Target, an anti-sigma regulatory factor (Ser/Thr protein kinase) from Streptosporangium: MYEQSLPGAPASIRGAQEWIRSVASAHHPSLTKDAGEVIGELMAIAIRRTPKDGTIHLKATTSDEGLKVEIQDPGQAFEPTGTEWAQVSTLVWSARSSGNAGGHLTEVEIRAQQATPA

Starting binder, a nanobody (VHH): EVQLVESGGGLVQPGGSLRLSCAASDYISSFNSMGWYRQAPGKGREFVAAIFRGGSTLYADSVKGRFTISRDNSKNTVYLQMNSLRAEDTAVYYCAANRRGKGGKLYWGQGTQVTVSS

Modelled complex:
């Protein structure tokens, strides 16, 4: 299990991408590109929700099947973009997102191999 | 080849409801995800909602709380329940399905028109 905390600022997108690529390359190298693209979209969404001086918390869990990524931001407001979730919806095995008094928690799973017929 | 056929579109007053259906030519359990996108005149196609094979769901912020995606494997159909419709929801709604493998191709339906007007 790997954890990272980053400021809710645009510069943190690159930092998150470098972090998850390092995790992916160690455990599931074939997922490195997809993981970088997914976390970039997750961070962009989280940054828009995060109040000034807020922190975004990242967690990565590895398994034989792939990589699970959790992102938590402290904001409760949404700013619709029209393009949110587009890559997540096509790149991940599963995704769920919830909001509560502590902010938003989004969890995605990226799998290393096709488990069903193409 | 995969065929997706949408139905259930129409003209509705603001505040009204519609339920869209997407019937698939292959078992919907064979897709990693299925979902809905929409395209308003003169705009790009934007993500609306997705349901993943494990049952998790994801929504664009602009529709969260108003739209619900669901599926019925026995009817081989994915649904989008749209409540509290607004003028800005006016668009052609496209069903989409993703099957992991050969480049992660997204299959598209032909679309169904939703018009929200008083």
């Amino acid at each position: 299990m790997y954890e990272q905390s980053l400021p809710g600022a645009p510069a943190s997108i690159r930092g998150a991408q470098e972090w998850i690529r390092s995790v992916a390359s160690a455990h599931h190298p074939s997922l490195t590109k997809d993981a970088g693209e997914v976390i970039g979209e997750l961070m962009a969404i989280a940054i828009r929700r995060t109040p000034k001086d807020g922190t975004i918390h990242l967690k990565a869990t590895t398994s034989d099947e792939g990589l699970k990524v959790e992102i938590q931001d402290p904001g409760q407001a949404f700013e619709p973009t029209g393009t949110e979730w587009a890559q997540v919806s096509t790149l991940v095995w599963s995704a769920r997102s919830s909001g509560n008094a502590g902010g938003h928690l989004t969890e995605v799973e990226i799998r290393a191999q096709q488990a069903t017929p193409a | 080849e995969v065929q997706l056929v949408e139905s259930g579109g129409g003209l509705v007053q603001p505040g009204g409801s519609l339920r869209l259906s997407c019937a698939a030519s292959d078992y919907i359990s064979s897709f990693n995800s299925m979902g809905w996108y929409r395209q308003a005149p003169g705009k790009g196609r934007e993500f609306v909602a997705a349901i993943f094979r494990g049952g998790s769901t994801l929504y664009a912020d602009s529709v969260k709380g108003r739209f619900t995606i669901s599926r019925d494997n026995s009817k081989n159909t994915v649904y989008l329940q749209m409540n509290s419709l607004r003028a800005e929801d006016t668009a052609v709604y496209y069903c989409a399905a993703n099957r992991r493998g050969k480049g992660g191709k997204l299959y598209w339906g032909q679309g169904t028109q939703v018009t929200v007007s008083s």

The site centers on a target helix bearing W85, S89 and T90, the loop residue V92, and the strand that begins at W93. In the starting complex, the binder's CDR2 lies along this strand, while its framework, CDR1 and CDR3 reach the helix. Both chains are numbered sequentially, without an antibody numbering scheme. All structures and binding effects here come from computation, and none is an experimental finding. Each mutant is built from and compared with the working design, the best binder up to that point.

L106Q, in CDR3, is predicted to leave binding essentially unchanged. The leucine rests against target T90, which the glutamine only grazes, and binder N32 and L58 lose their contacts with target W93 and A95, respectively. This nonpolar contact with T90 appears dispensable. The starting sequence remains the working design.

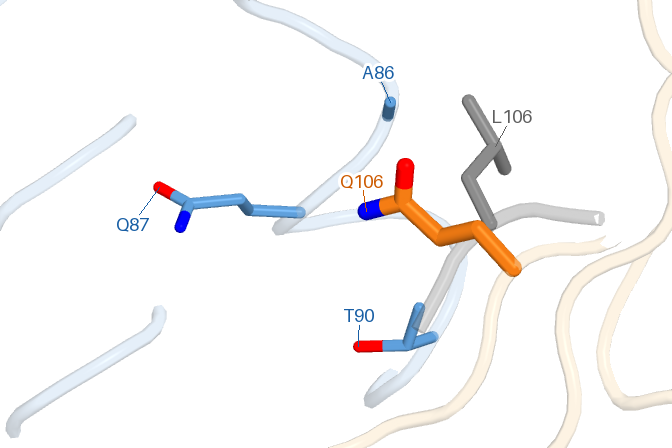
L106Q near target A86, Q87 and T90, with the old side chain in gray, the new one in orange and target residues in blue. Dashes in these pictures mark polar contacts in a single prediction; a bond that most other predictions lack is treated as absent in the text.

The CDR2 pair F52L and L58Y is predicted to weaken binding and is dropped. Binder F52 spreads its ring across target S89 and V92 through A95, while L58 sits against target W85 and A95. The mutant cannot be placed reliably on the target. Leucine may cover too little of the first patch, or tyrosine may crowd the second.

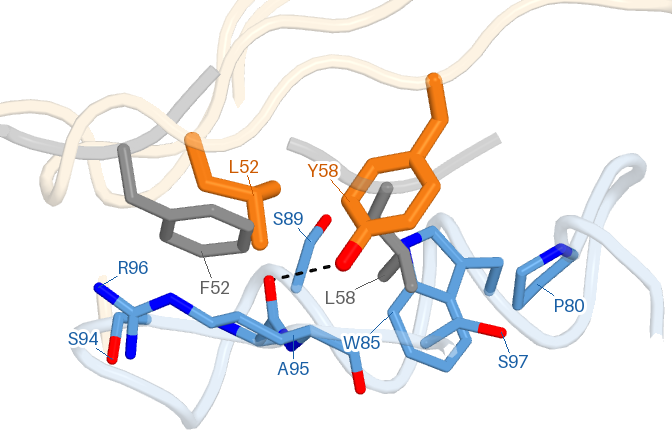
F52L and L58Y beside target W85, S89, S94 and A95.

Combining L58T with N98R in CDR3 is predicted to be harmful, and neither is kept. Threonine offers target W85 less nonpolar surface than leucine does, and arginine puts a long, charged side chain where asparagine just reaches target T90. No dependable complex emerges, so the contacts cannot show which matters more.

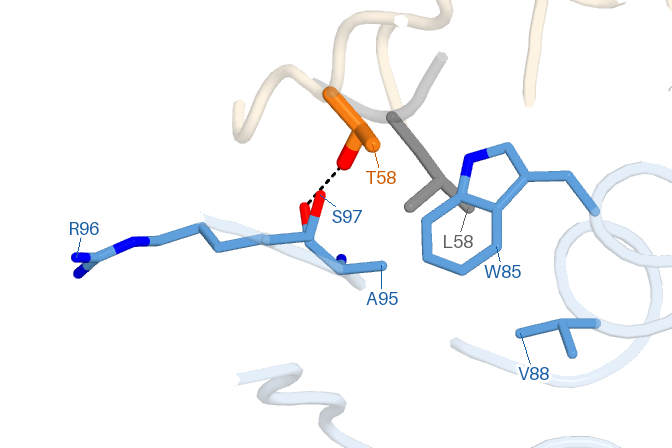
L58T with target W85, V88 and A95.

The CDR1 substitution S33A is predicted to be harmless, though it brings no gain and is not adopted. Binder S33 hydrogen-bonds to the backbone of target S89, which an alanine side chain cannot do. That bond may contribute little, but the mutant's placement is too uncertain to say more.

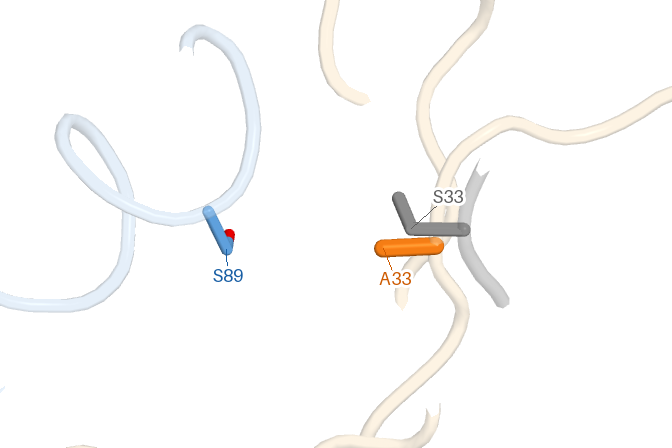
S33A next to target S89.

Together, N32H, S56G, L58H and R100T are predicted to diminish binding, so the working design stands. The side chains of binder N32 and S56 hydrogen-bond to the backbone of target V92 and A95, respectively. Glycine cannot make such a bond, and histidine would reach differently. The mutant also gives up the leucine beside target W85 and an arginine that skims target W93, R111 and Q113. Its binding mode is unresolved, and no single substitution can be blamed.

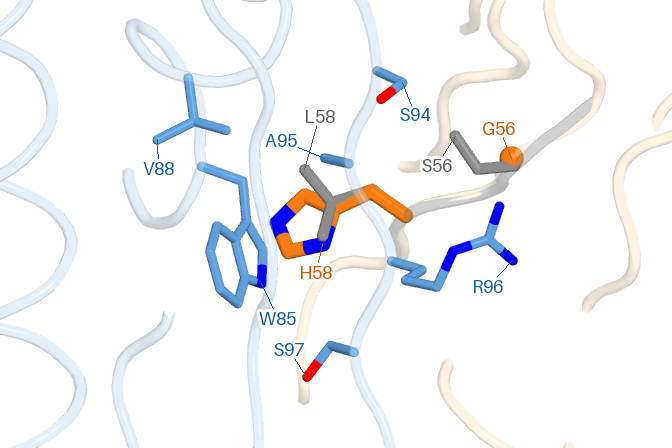
L58H and S56G, overlaid on the earlier pose, near target W85, A95 and R96.

For F52L, T57V, Y59M and R99T, the prediction is weaker binding, and the set is discarded. Binder T57 is marginal to the interface, R99 has no lasting partner, and Y59 bonds to target W85 through its backbone, which methionine could also do. The broadly engaged F52 ring is therefore the likeliest loss, although there is no reliable pose to confirm it.

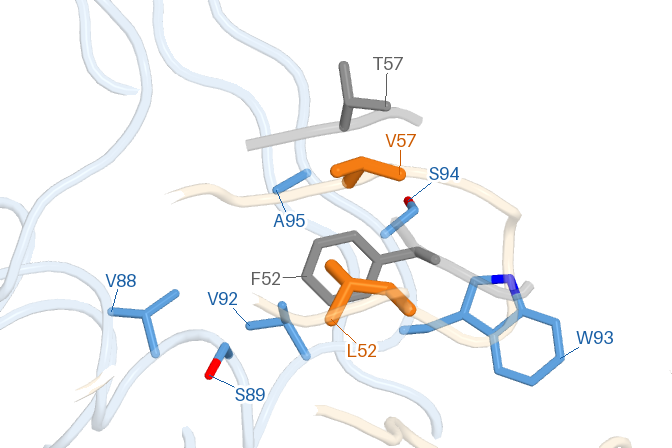
F52L and T57V along target S89 and V92 through A95.

Pairing F52N with R99Y is predicted to be harmful, and both are set aside. A small polar amide replaces the ring lying over target V92 and W93, while the tyrosine enters a CDR3 position with no steady contact. The complex is again poorly defined, consistent with a need for a large nonpolar group at binder position 52.

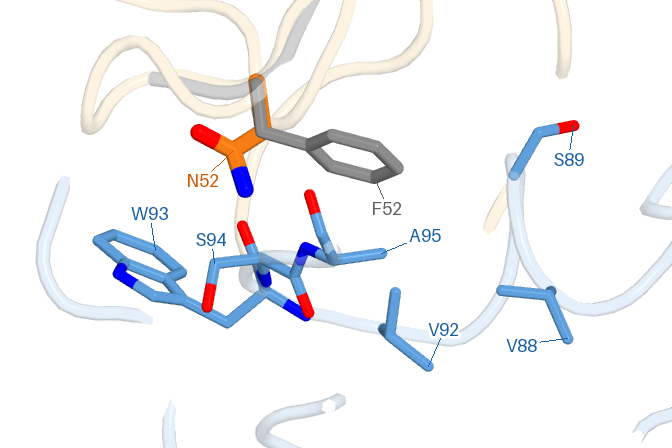
F52N, overlaid on the earlier pose, with target S89, V92 and W93.

K102R, in CDR3, is predicted to boost binding greatly. The lysine has no stable partner, whereas the arginine forms a salt bridge with target D34, lies against target L31 and Q114, and hydrogen-bonds with target A112 and Q114. Nearby, binder G101 and G103 make backbone-to-backbone bonds with target V92 and T90. Binder N32 gains a bond to the target W93 backbone, while S33 loses its bond. Since the charge is unchanged, the gain probably reflects the reach and multiple hydrogen-bond donors of the guanidinium group, which appears to anchor the loop. This mutant becomes the working design.

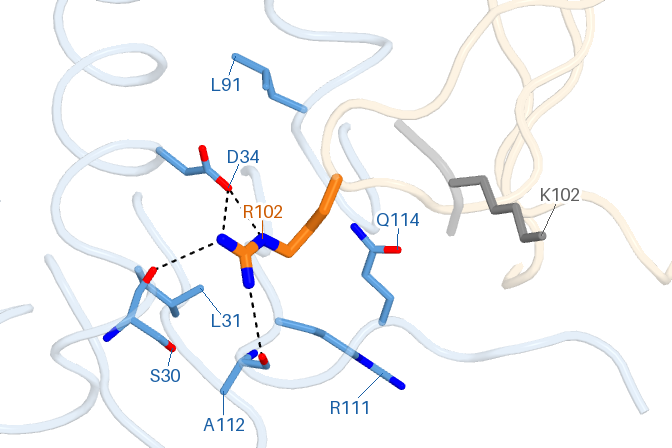
K102R among target L31, D34, A112 and Q114.

R53I in CDR2 together with R102A is predicted to strengthen binding, and both are carried forward. Isoleucine keeps the contact that R53 makes with target W93, offering the indole a wholly nonpolar neighbor. Alanine gives up the R102 network and only brushes target T90. The binder also shifts: its framework Y37 trades a bond to target S89 for contact with T83, its R45 backbone pairs with target G82, and its N32 leaves target W93 for the S89 backbone. In the new pose, binder R100 forms a salt bridge with target D34, which may offset the lost arginine. Neither substitution can be credited separately.

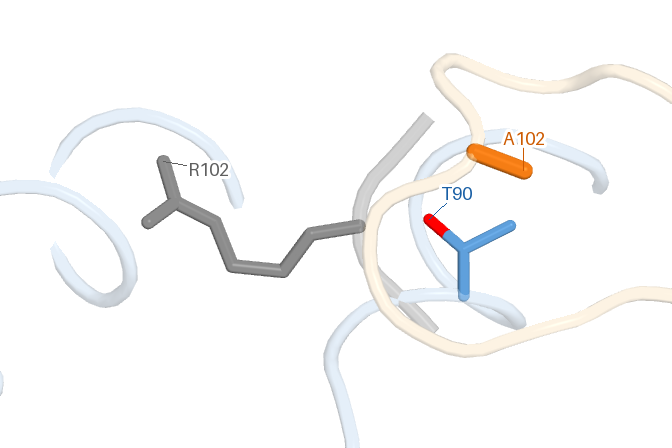
R102A near target T90.

S56D, in CDR2, is predicted to weaken binding sharply and is rejected. The serine fits between target S94 and R96 and hydrogen-bonds to the backbone of A95. Aspartate might seem a good match for target R96, yet no credible complex results. A larger, charged group that cannot donate a hydrogen bond is probably ill suited to lying so close to the strand.

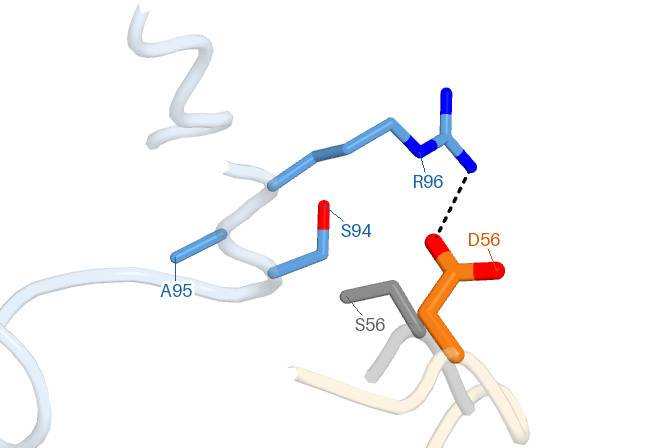
S56D against target S94, A95 and R96.

With I53R, L58I, G104P and L106E, predicted binding is greatly diminished, and none is retained. Binder L58 now lies among target F78, W85, R96 and S97, where a β-branched isomer may fit poorly. Proline restricts the CDR3 backbone near the target helix, glutamate puts a charge where leucine meets target T83 and A86, and arginine returns beside target W93. Without a trustworthy pose, these effects cannot be separated.

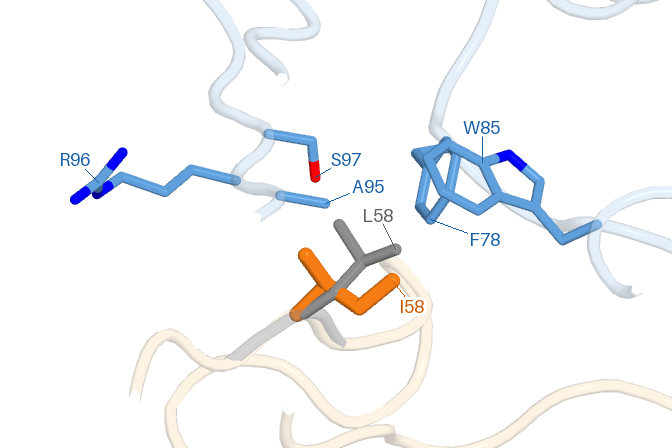
L58I, overlaid on the earlier pose, with target F78, W85, R96 and S97.

The CDR3 substitutions N98F and R100K are predicted to be harmless but no more helpful, leaving the working design as it is. Phenylalanine exchanges a hydrogen bond to target S89 for nonpolar contact with A86 and S89. Lysine preserves the salt bridge to target D34 and touches L91, but loses the bond to the target R111 backbone. Elsewhere, binder N32 gains a backbone partner in target T90 as binder G101 loses it. The gains and losses appear to cancel.

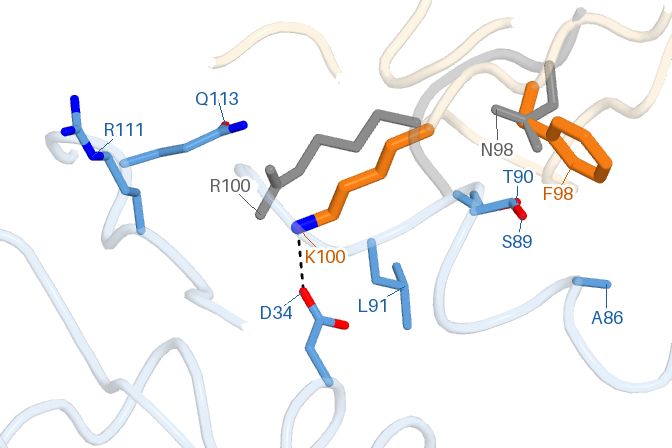
N98F and R100K with target D34, A86, S89, L91 and R111.

Introducing G101T and A102R is predicted to be very harmful, and the pair is dropped. Binder G101 makes a backbone bond with target T90 that a less flexible threonine could disturb. Arginine at 102, favorable earlier, now enters a shifted interface in which binder R100 already engages target D34. Either could be responsible, since the mutant has no well-defined placement.

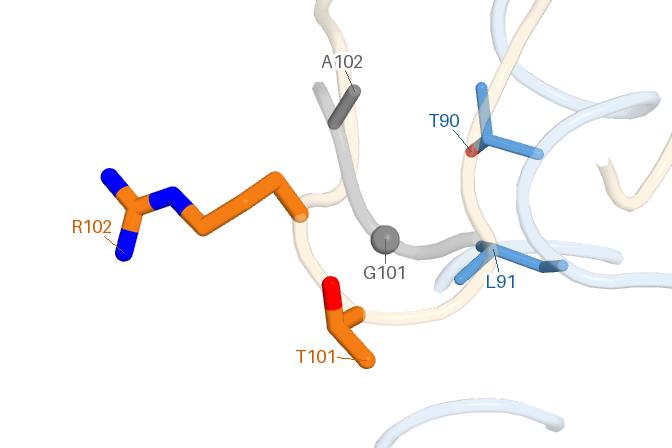
G101T and A102R near target T90 and L91.

A mutant carrying N32Y, I53F, T57Q and G101Q is predicted to weaken binding severely and is not kept. Binder N32 hydrogen-bonds to the backbone of target S89 and V92, an arrangement that a bulky tyrosine is unlikely to reproduce. The other substitutions add bulk beside target W93, the A95–R96 segment and T90. Crowding is plausible, but the model is too uncertain to locate it.

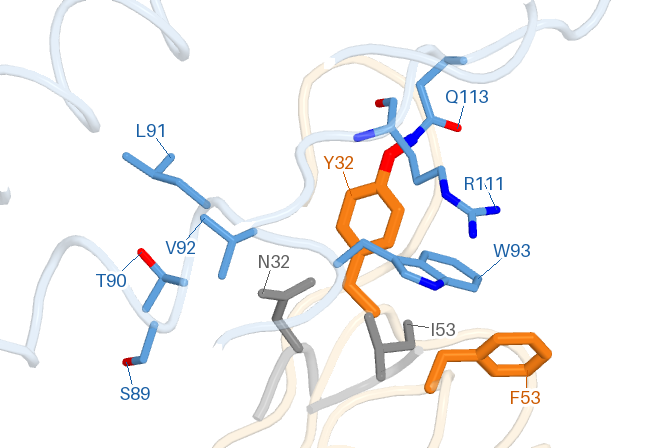
N32Y and I53F beside target S89, V92 and W93.

S33A, N98F, G101T and L106Q in combination are predicted to boost binding greatly, and all enter the working design. Binder A33 settles against target S89, and F98 covers target A86, S89 and T90. Binder Q106 stays against target A86 and adds a hydrogen bond to Q87, while T101 gives up the backbone bond to target T90 and has no steady contact. In the framework, Y37 gains a bond to the target A86 backbone and F47 one to that of T81, and E46 is no longer close to the like-charged target E79, although binder R45 loses its backbone bond. Each substitution has appeared before in a mutant with no predicted gain, so the benefit probably depends on their combination or on the current pose.

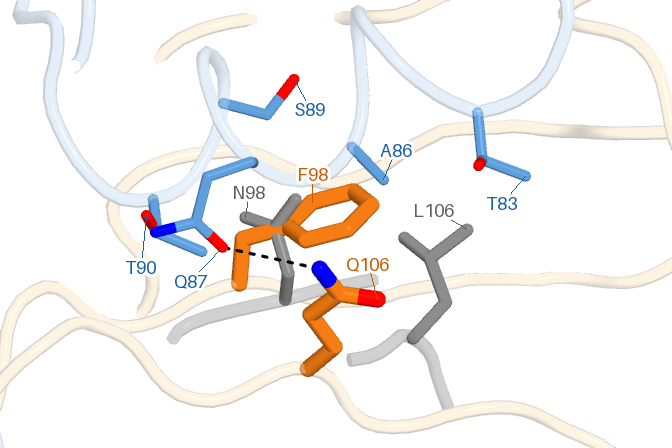
N98F and L106Q along target A86, Q87, S89 and T90.

S56A is predicted to diminish binding greatly, and the serine stays. Without the hydroxyl, the bond to the target A95 backbone disappears and the residue only skims target S94 through R96. More distant bonds, from binder N32 to target S89 and from binder F47 to target T81, are also lost. Together with S56D, this suggests that a small hydroxyl side chain here helps hold the whole binder in register.

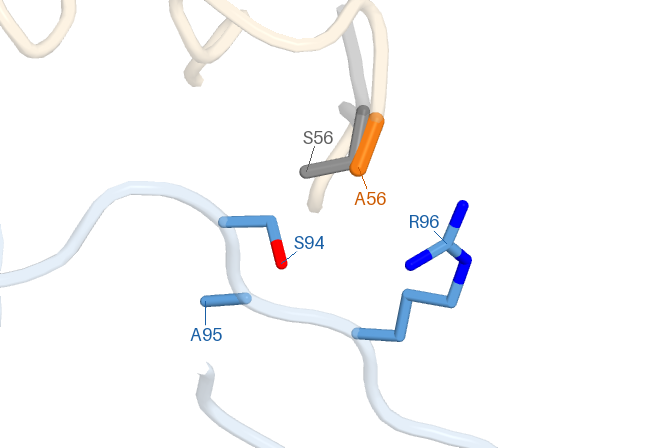
S56A against target S94, A95 and R96.

The predicted effect of F52K is a far weaker interaction, and it is not adopted. A flexible, charged chain replaces the flat ring covering target S89, V92, S94 and A95, and no convincing pose is found. Made alone, this substitution ties the loss to position 52, where the uncharged patch probably cannot compensate a buried amine.

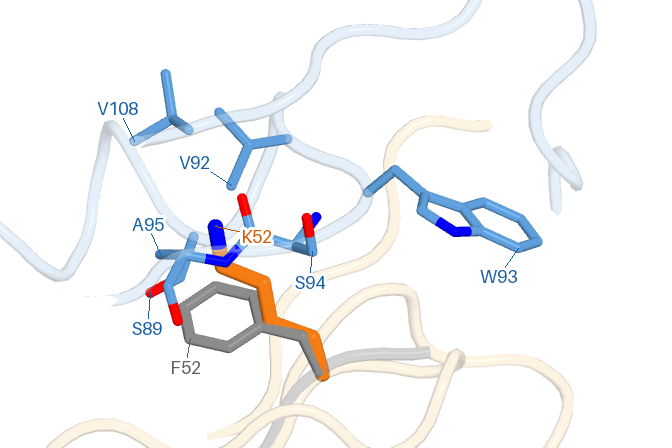
F52K, overlaid on the earlier pose, with target S89, V92, S94 and A95.

F52I, G54H, F98I and R99P are jointly predicted to be very harmful and are discarded. The isoleucines remove the rings lying on the target strand and helix. Histidine may disturb the backbone bond between binder G54 and target W93, and proline constrains CDR3 near target T90. No reliable complex is available to distinguish these explanations.

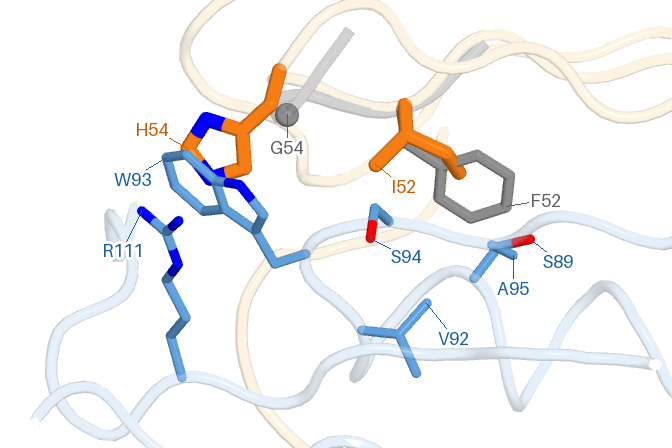
F52I and G54H, overlaid on the earlier pose, along target S89 and V92 through A95.

The best design overall carries S33A, R53I, N98F, G101T, K102A and L106Q. It has a confidently modeled interface and is predicted to bind far better than the starting nanobody.

Final sequence: EVQLVESGGGLVQPGGSLRLSCAASDYISSFNAMGWYRQAPGKGREFVAAIFIGGSTLYADSVKGRFTISRDNSKNTVYLQMNSLRAEDTAVYYCAAFRRTAGGKQYWGQGTQVTVSS

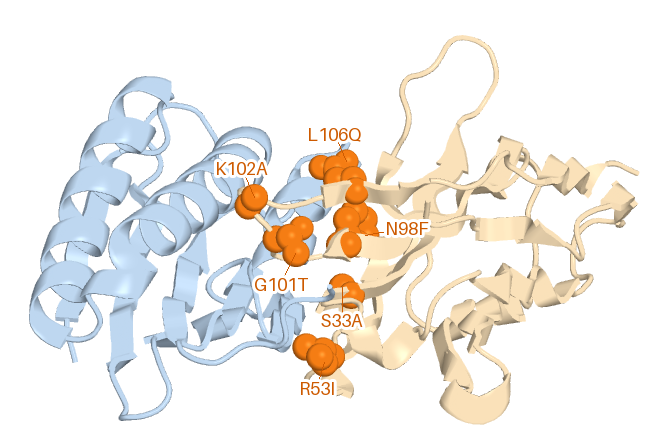
The final complex, with the target in pale blue, the binder in pale orange and side chains that differ from the start as orange spheres.

Against this target, the predictions favor a binder that combines hydrogen bonds to exposed backbone with close, uncharged packing. Along the target strand, the clearest preferences are for an aromatic ring at binder position 52 and a small hydroxyl at 56. Binder N32 and G54 add bonds to the target backbone, and I53 and L58 supply nonpolar surface for target W93 and W85, although these positions are changed only in combination. On the target helix, the favored set is a small A33, an aromatic F98 and a polar Q106, supported by framework Y37 and F47. Target D34 is met by a basic CDR3 residue, at 102 or 100 depending on the pose. The predictions disfavor a charge at 52 or 56 and loss of the S56 hydroxyl. With less certainty, they also disfavor other replacements of F52 or L58, bulky residues at 32 and 54, and proline in CDR3.